The target was a VapC45 PIN-like domain-containing protein from Enterobacterales.

Target sequence: MSLDTADFPLVWMRRNGRDTQAELAEFSALLARAEPFVLMTDRSVGDEGEEHDRDARTQVALWKRDNRAALKRWAKGMIMLEPDDAKRVAAEAFAEYGAKFWGYPILVAADEAAGRMLALTLLSK

Starting nanobody, numbered sequentially along the chain: QLQLVESGGGLVQAGGSMRLSCAASRNIRPYAVGWHRQAPGKQRELVAKILITYIEYADSVKGRFTISRDNTKNTVYLQMNSLKVEDTAVYYCAAAFFFFGPDYWGQGTQVTVSS

None of these binders was made or tested; all structures and binding effects were predicted.

The first candidate put Pro30→Tyr/Glu56→Lys into the starting binder, the initial reference. Pro30 in CDR1 had rested against target Tyr97, while Glu56 in CDR2 had grazed target Lys87. A note on this pair: predicted binding went down. The candidate could not be placed reliably on the target and was set aside. Losing proline's rigidity, or bringing a positive charge near a lysine, may have been responsible.

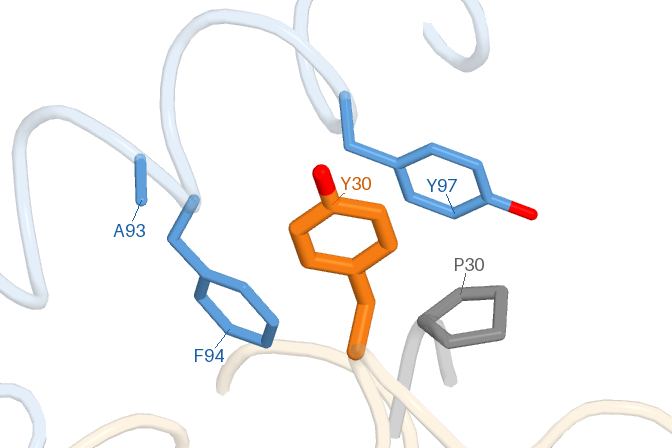
Binder Pro30→Tyr, with the old side chain in gray, the new one in orange, and target Ala93, Phe94 and Tyr97 in blue. The close-ups each come from a single predicted structure, whose polar contacts are dashed; the text counts only contacts that most of the models share.

Ile52→Val/Asp103→Ile changed a CDR2 residue that had touched target Ala93, Phe94 and Tyr97, and a CDR3 residue hydrogen-bonded to the backbone of target Arg57. Assuming the binder acquired both, the complex was expected to be less stable, so the reference stood. No dependable binding geometry emerged, though valine offers less nonpolar surface and an isoleucine side chain cannot hydrogen-bond.

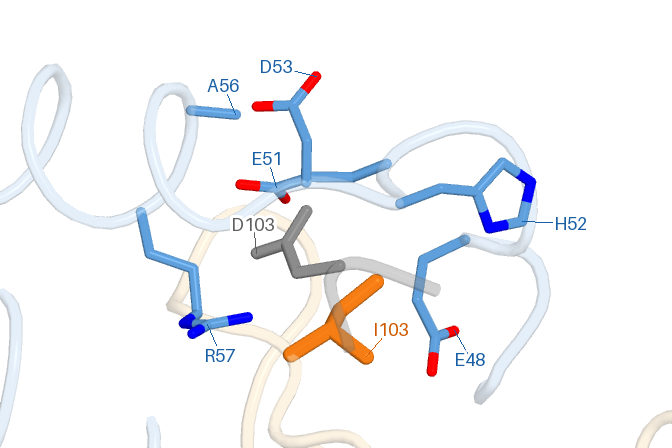
Binder Asp103→Ile near target His52, Asp53, Ala56 and Arg57.

Next came Leu51→Arg/Ile52→Tyr/Phe100→Ile. Leu51 had lain against target Val45 and Phe94, Ile52 against the helix carrying Phe94, and Phe100 against target His52, Val60 and Trp102. Under these mutations, predicted affinity fell, and none was kept. The new arrangement was uncertain; a charge and a bulky ring plausibly suited the nonpolar patch facing CDR2 poorly.

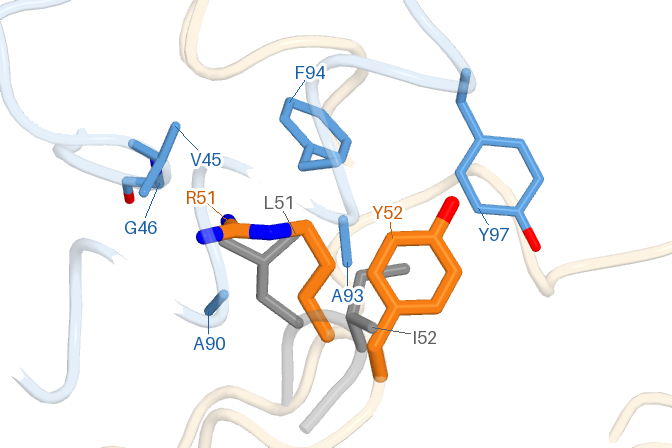
Binder Leu51→Arg/Ile52→Tyr laid onto the reference pose, near target Val45, Ala90, Phe94 and Tyr97.

Pro102→Trp replaced a CDR3 proline that had only brushed target His52. The annotation for this mutation was that it made the binder bind far better in the prediction, and the candidate became the reference. The new tryptophan and binder Ala32 both met target Glu48, while binder Trp105 left target Glu51. The broad indole probably covered a part of this target loop that proline could not reach.

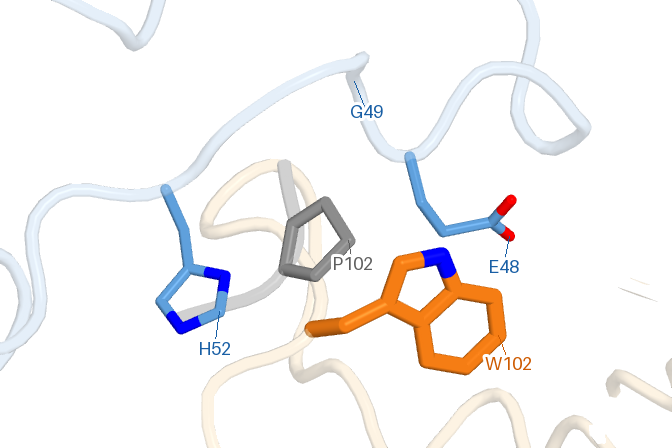
Binder Pro102→Trp beside target Glu48, Gly49 and His52.

Ala32→Tyr enlarged the CDR1 residue that now touched target Glu48. As for its effect, it hurt predicted binding and was dropped. The tyrosine contacted target Val45 and hydrogen-bonded to the backbone there and at Gly46. However, binder Leu51 lost target Val45, and binder Phe99 lost target Met80 and its backbone hydrogen bond to target Arg43. The ring apparently made its contacts by crowding out its neighbours'.

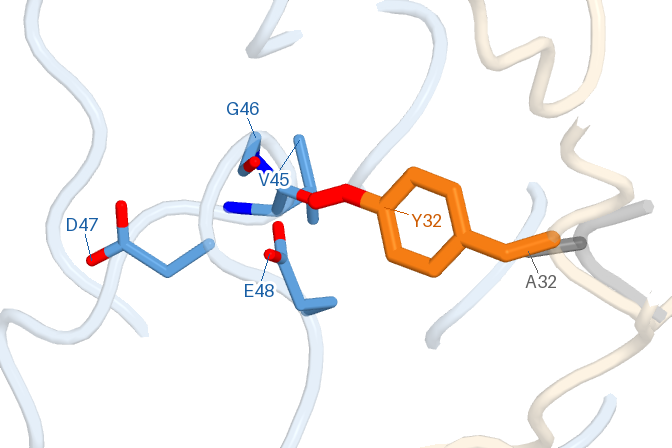
Binder Ala32→Tyr beside target Val45, Gly46, Asp47 and Glu48.

Ala96→Thr altered another small binder residue lying against target Glu48. Given this mutation, modelled binding dropped, so alanine stayed. Threonine only skimmed target Val45, Gly46 and Phe94, and the binder shifted. Its Arg44 gained a salt bridge to target Glu51, but its Phe98 lost target Met80 and Phe94. There was probably too little room for a branched side chain.

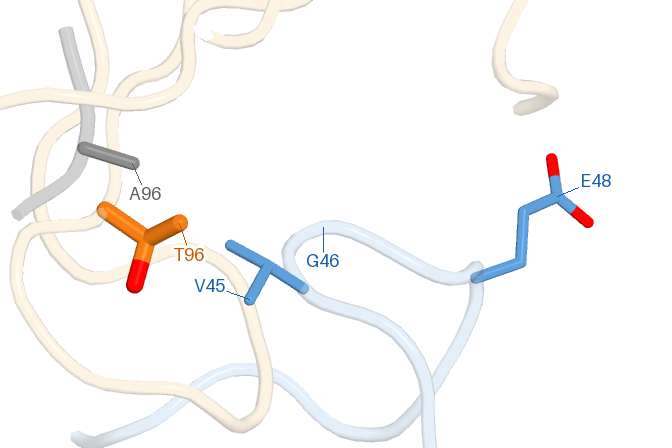
Binder Ala96→Thr near target Val45, Gly46 and Glu48.

Before Phe97→Asn/Trp102→Phe, binder Phe97 had leaned on target Tyr97 and Phe101, and binder Trp102 on target Glu48. The note on this candidate was that predicted binding went down sharply, leaving the reference in place. In a shifted complex, Asn97 hardly reached target Val45, Phe102 met target Gly46, and binder Ala32 and Ala96 lost target Glu48. Reduced aromatic surface at either site could have contributed.

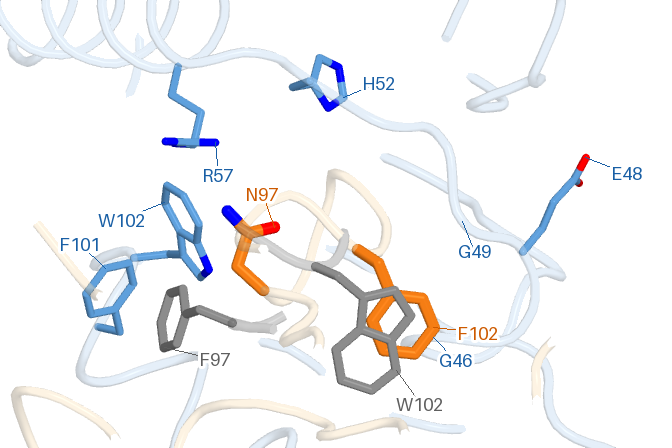
Binder Phe97→Asn/Trp102→Phe with target Gly46, Glu48, Arg57 and Phe101.

Arg29→Gly/Glu56→Asp/Trp102→Phe changed the same tryptophan, along with binder residues in light contact with target Tyr97 and Gly46, respectively. With these mutations assumed, the computed complex was less stable, and they were not retained. Gly29 and Asp56 made no lasting contact, Phe102 again met target Gly46, and the shifted binder again lost its alanine contacts with target Glu48. The repetition suggested that tryptophan helped seat the binder on this loop, although neither candidate isolated its replacement.

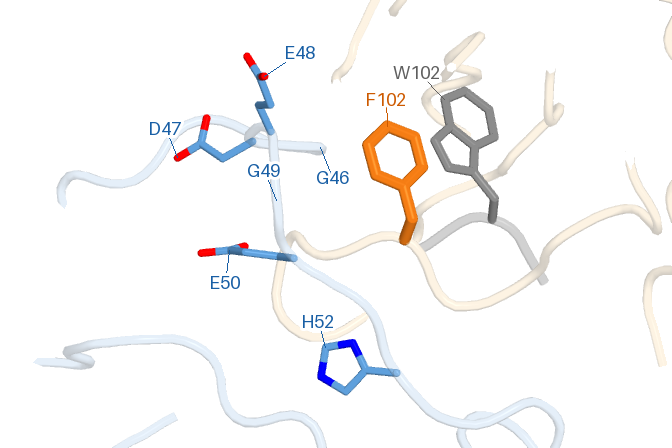
Binder Trp102→Phe beside target Gly46, Asp47, Glu48 and His52.

Pro30→Leu/Gly101→Trp replaced the binder's proline against target Tyr97 and its glycine at the edge of target Glu48 and His52. Under this pair, predicted affinity fell steeply, and the reference was unchanged. No trustworthy placement was found, so contacts could not explain the loss. Proline and glycine have unusual backbone preferences, and replacing either might have reshaped a binding loop.

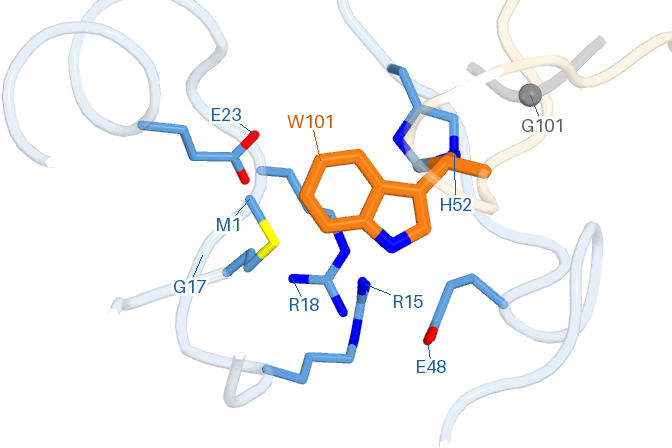
Binder Gly101→Trp with target residues including Arg15, Arg18, Glu48 and His52.

In Val33→Ile/Ile52→Ala/Phe99→Leu, Val33 had made no persistent contact, and Ile52 had touched target Ala90 and Ala93. Phe99 had touched target Arg43 and Met80, with a backbone hydrogen bond to the arginine. This set earned the annotation of better predicted binding and became the reference. Ile33 stayed off the target, Ala52 kept target Ala90, and Leu99 held target Arg43 while trading Met80 for Met78. Binder Phe98 gained target Ala95. Smaller side chains may have let that ring settle more closely, but no single mutation could be credited.

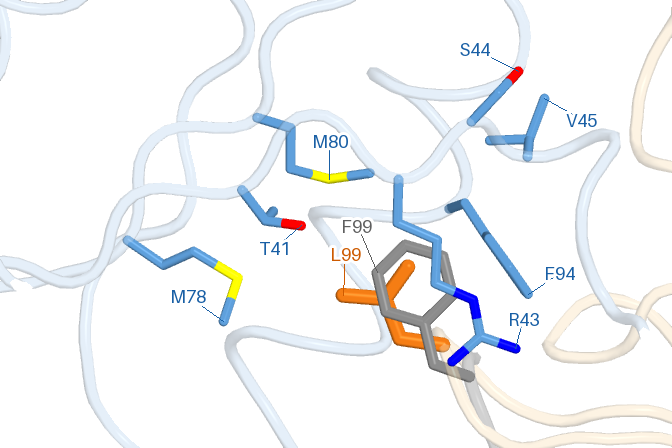
Binder Phe99→Leu among target Arg43, Val45, Met78 and Met80.

Phe97→Asn/Leu99→Phe followed. Binder Phe97 had contacted target Arg57, Tyr97 and Phe101, and Leu99 had contacted target Arg43 and Met78. Taken together, the mutations greatly hurt predicted binding and were discarded. The binder moved, Asn97 only grazed target Val45 and Phe94, and Phe99 lay against target Trp102 instead. A short polar amide was probably a poor substitute for a ring among the target's aromatic residues.

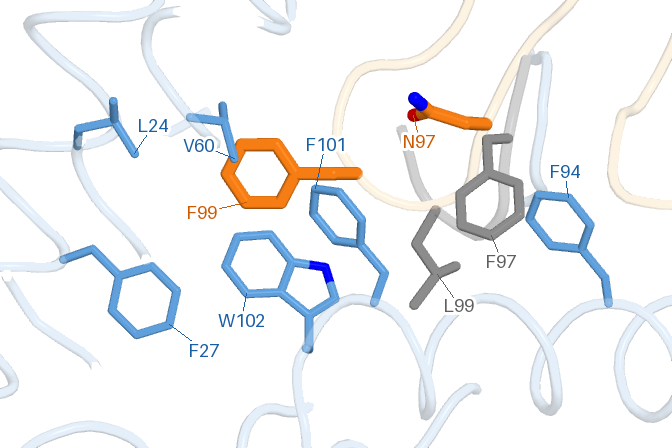
Binder Phe97→Asn/Leu99→Phe, with the old binder laid onto the new pose, near target Val60, Phe94, Phe101 and Trp102.

Thr53→Phe/Tyr54→Ile concerned CDR2, where Thr53 had brushed target Val89 and Tyr54 had covered target Ala86 and Lys87. Given this pair, predicted binding stayed about level, and the reference was kept. Phe53 reached target Ala86, Val89 and Ala90, Ile54 retained only Ala86, and binder Leu99 gained target Met80. Packing gained at one position may have offset packing lost at the next.

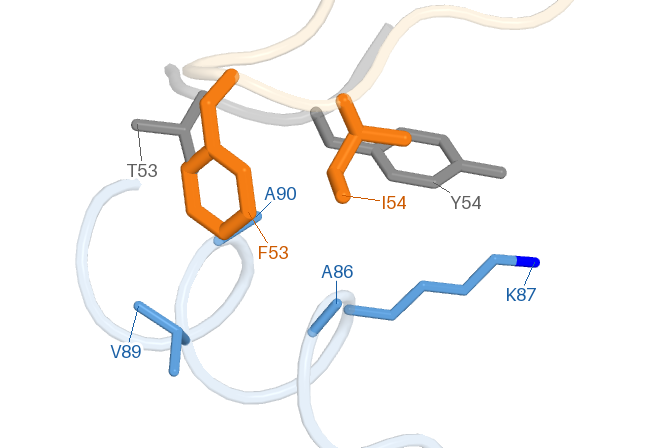
Binder Thr53→Phe/Tyr54→Ile beside target Ala86, Lys87, Val89 and Ala90.

Leu99→Pro/Tyr104→Trp replaced the binder's leucine against target Arg43 and Met78 and its tyrosine just touching target Arg57. A note on these mutations: computed binding went far down, and neither was adopted. Trp104 lay against the latter arginine, but Pro99 moved to target Trp102 without the backbone hydrogen bond to Arg43, and binder Phe98 lost target Ala95 and Gly98. Proline lacks an amide hydrogen and restricts the backbone, which may have distorted the tip of CDR3.

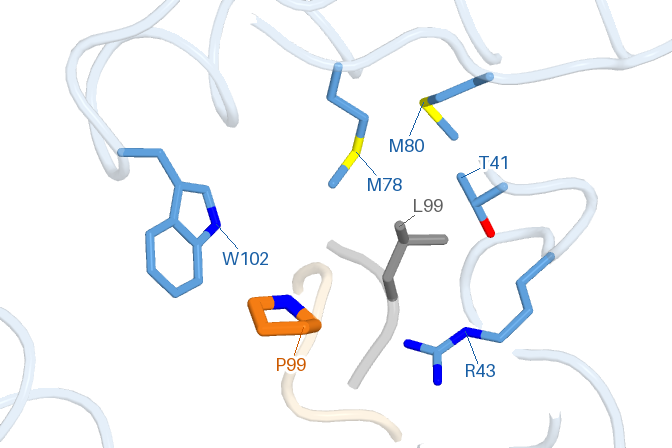
Binder Leu99→Pro with target Arg43, Met78, Met80 and Trp102.

Thr53→Tyr/Ile55→Pro changed peripheral CDR2 residues: Thr53 had scarcely reached target Val89, and Ile55 had no regular partner. Assuming the binder acquired both, the complex was predicted to be more stable, and this candidate became the reference. Neither new residue touched the target consistently, so the contacts did not explain the gain. Stiffening of the loop by proline was one possibility.

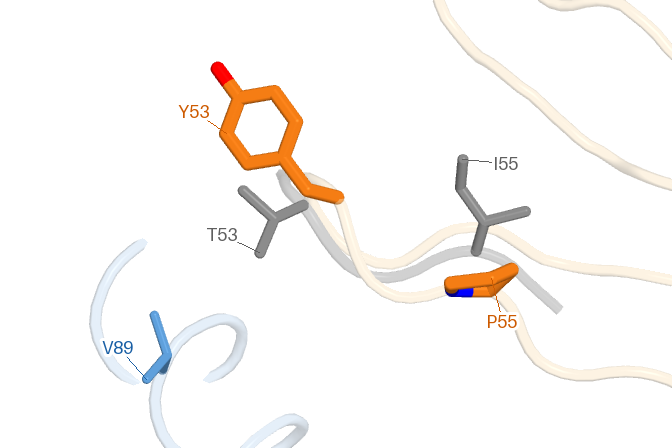
Binder Thr53→Tyr/Ile55→Pro with target Val89.

Phe97→Asn/Leu99→Phe/Trp102→Gly returned to CDR3. Phe97 had touched target Arg57, Tyr97 and Phe101, and Leu99 target Arg43, Val45, Met78 and Met80. Binder Trp102 had covered target Gly46 and Glu48, hydrogen-bonding to the latter's backbone. Under these mutations, predicted affinity plunged, and the reference stood. The binder found no well-defined position, plausibly because several anchoring side chains changed at once.

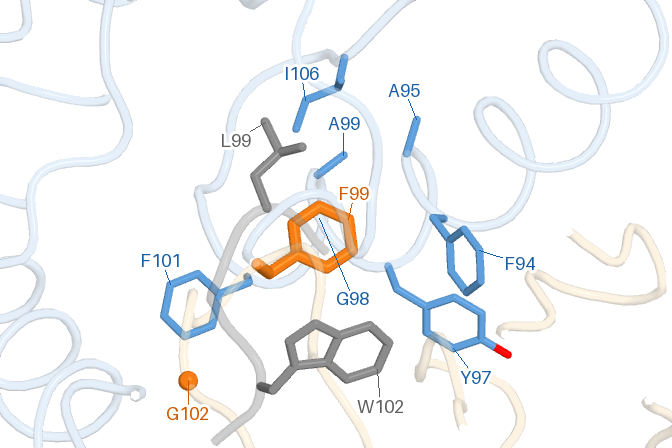
Binder Leu99→Phe/Trp102→Gly laid onto the reference pose, with target Phe94, Tyr97, Phe101 and Ile106.

Before Arg29→Tyr/Asp103→Leu, Arg29 had lightly touched target Phe94 and Tyr97, and Asp103 had skimmed target His52, Asp53 and Arg57. The annotation here was far worse predicted binding, and the pair was rejected. Tyr29 met target Tyr97 and Leu103 target Ala56, but binder Phe97 lost target Arg57 and Tyr97, and binder Phe98 lost target Gly98. New packing at the rim seemed to come at the centre's expense.

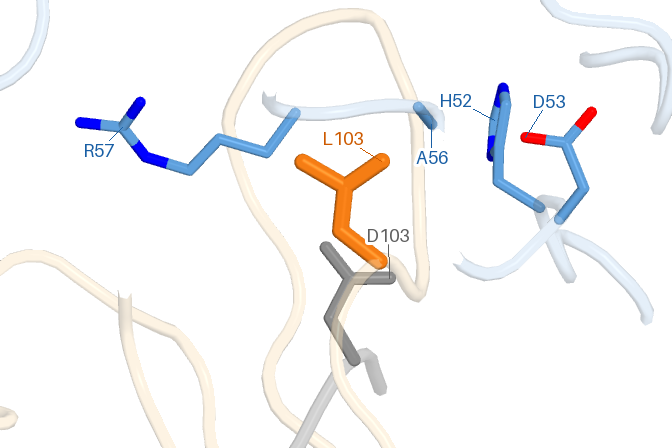
Binder Asp103→Leu near target His52, Asp53, Ala56 and Arg57.

Tyr54→Phe/Leu99→Phe removed a hydroxyl beside target Ala86 and Lys87 and enlarged the residue against target Arg43, Val45, Met78 and Met80. As for the outcome, the pair hurt modelled binding and was not carried forward. Phe54 lost target Lys87, while Phe99 added target Thr41 and Ser44 but lost Met78. Either the hydroxyl mattered or leucine fitted better than a flat ring, or perhaps both.

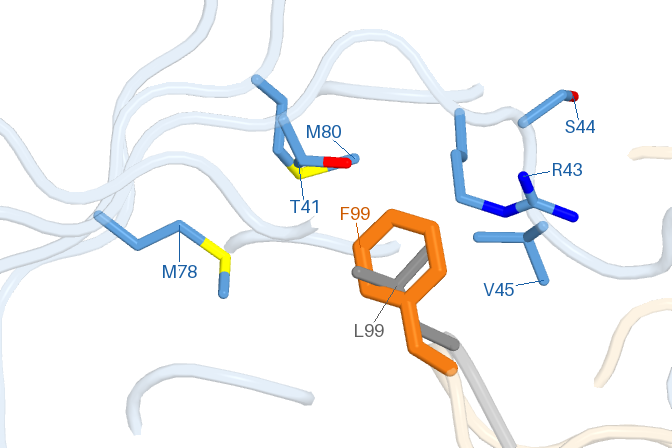
Binder Leu99→Phe among target Thr41, Arg43, Ser44, Val45, Met78 and Met80.

Leu99→Ile/Phe100→Val/Tyr104→Phe altered that leucine again, along with Phe100, which had touched target Arg57, Val60 and Phe101, and Tyr104, which had grazed the same arginine. Given these mutations, predicted binding dropped greatly, and the reference remained. Ile99 contacted target Met13, Met78 and Trp102, and Phe104 target Arg57. Val100 touched target Ala56 and Val60 and made a backbone hydrogen bond to target His52. Binder Phe97 lost target Tyr97, and binder Phe98 lost target Trp102, suggesting that branching near the backbone had rearranged CDR3.

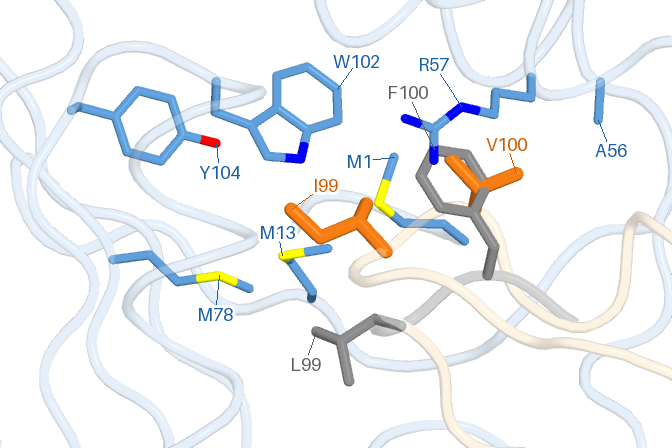
Binder Leu99→Ile/Phe100→Val with target Met13, Ala56, Arg57, Met78 and Trp102.

In Tyr31→Asp/Tyr54→Trp/Phe98→Trp, Tyr31 had brushed target Arg57 and Phe94, and Tyr54 had covered target Ala86 and Lys87. Phe98 had sat among target Met78, Met80, Phe94, Ala95, Gly98, Trp102 and Ile106. The note on this set was that predicted binding went down steeply, and it was not kept. Asp31 formed a salt bridge with target Arg57 and Trp54 touched target Lys87 and Ala90, but Trp98 lost target Met80 and Ala95. Binder Pro30 and Phe97 also left target Tyr97. The indole at position 98 may have been too large for its pocket.

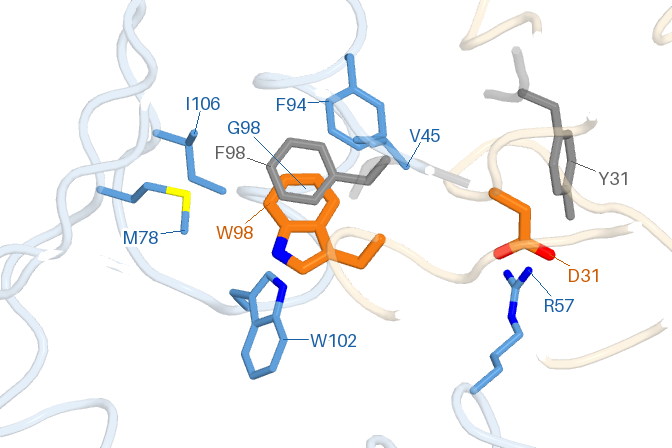
Binder Tyr31→Asp/Phe98→Trp with target Arg57, Met78, Phe94, Trp102 and Ile106.

The best design overall carried Val33→Ile/Ile52→Ala/Thr53→Tyr/Ile55→Pro/Phe99→Leu/Pro102→Trp. It was predicted to bind far better than the start, with a confidently modelled interface.

Final sequence: QLQLVESGGGLVQAGGSMRLSCAASRNIRPYAIGWHRQAPGKQRELVAKILAYYPEYADSVKGRFTISRDNTKNTVYLQMNSLKVEDTAVYYCAAAFFLFGWDYWGQGTQVTVSS

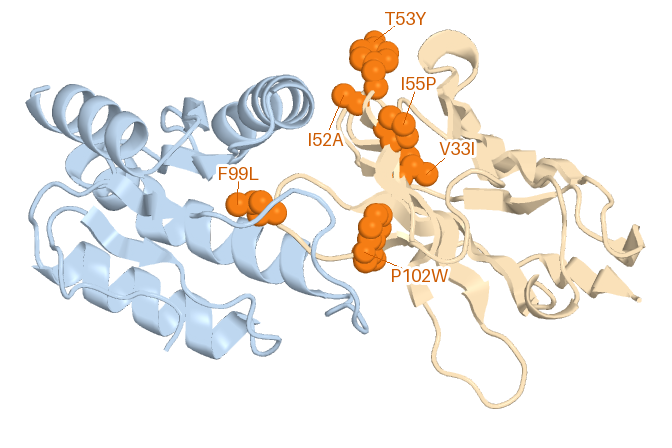
The whole final complex, with the target pale blue, the binder pale orange, and side chains differing from the start as orange spheres.

The predictions favored a hydrophobic CDR3 at the centre of the interface. Binder Phe98 filled the pocket between the target's strands and its Phe94 helix, Leu99 lay against target Met78 and Met80, and Phe97 and Phe100 met target Arg57 and Phe101. Tryptophan at binder position 102, against the target's Glu48 loop, had the clearest support from a lone mutation, and binder positions 32 and 96 did better with alanine than with the larger residues tried.

Around that centre, the favored binder placed Pro30 on target Tyr97, nonpolar Leu51 and Ala52 on target Phe94, and Tyr54 on target Ala86 and Lys87. Its Arg44, Lys49 and Glu56 formed salt bridges with target Glu51, Asp47 and Lys87, respectively. Although the evidence came from combined mutations, the predictions argued against giving the binder asparagine at 97, tryptophan at 98 or 101, anything tried in place of leucine at 99, smaller residues at 100 or 102, or aliphatic residues at 103. They generally favored keeping CDR3 seated over adding contacts at the rim.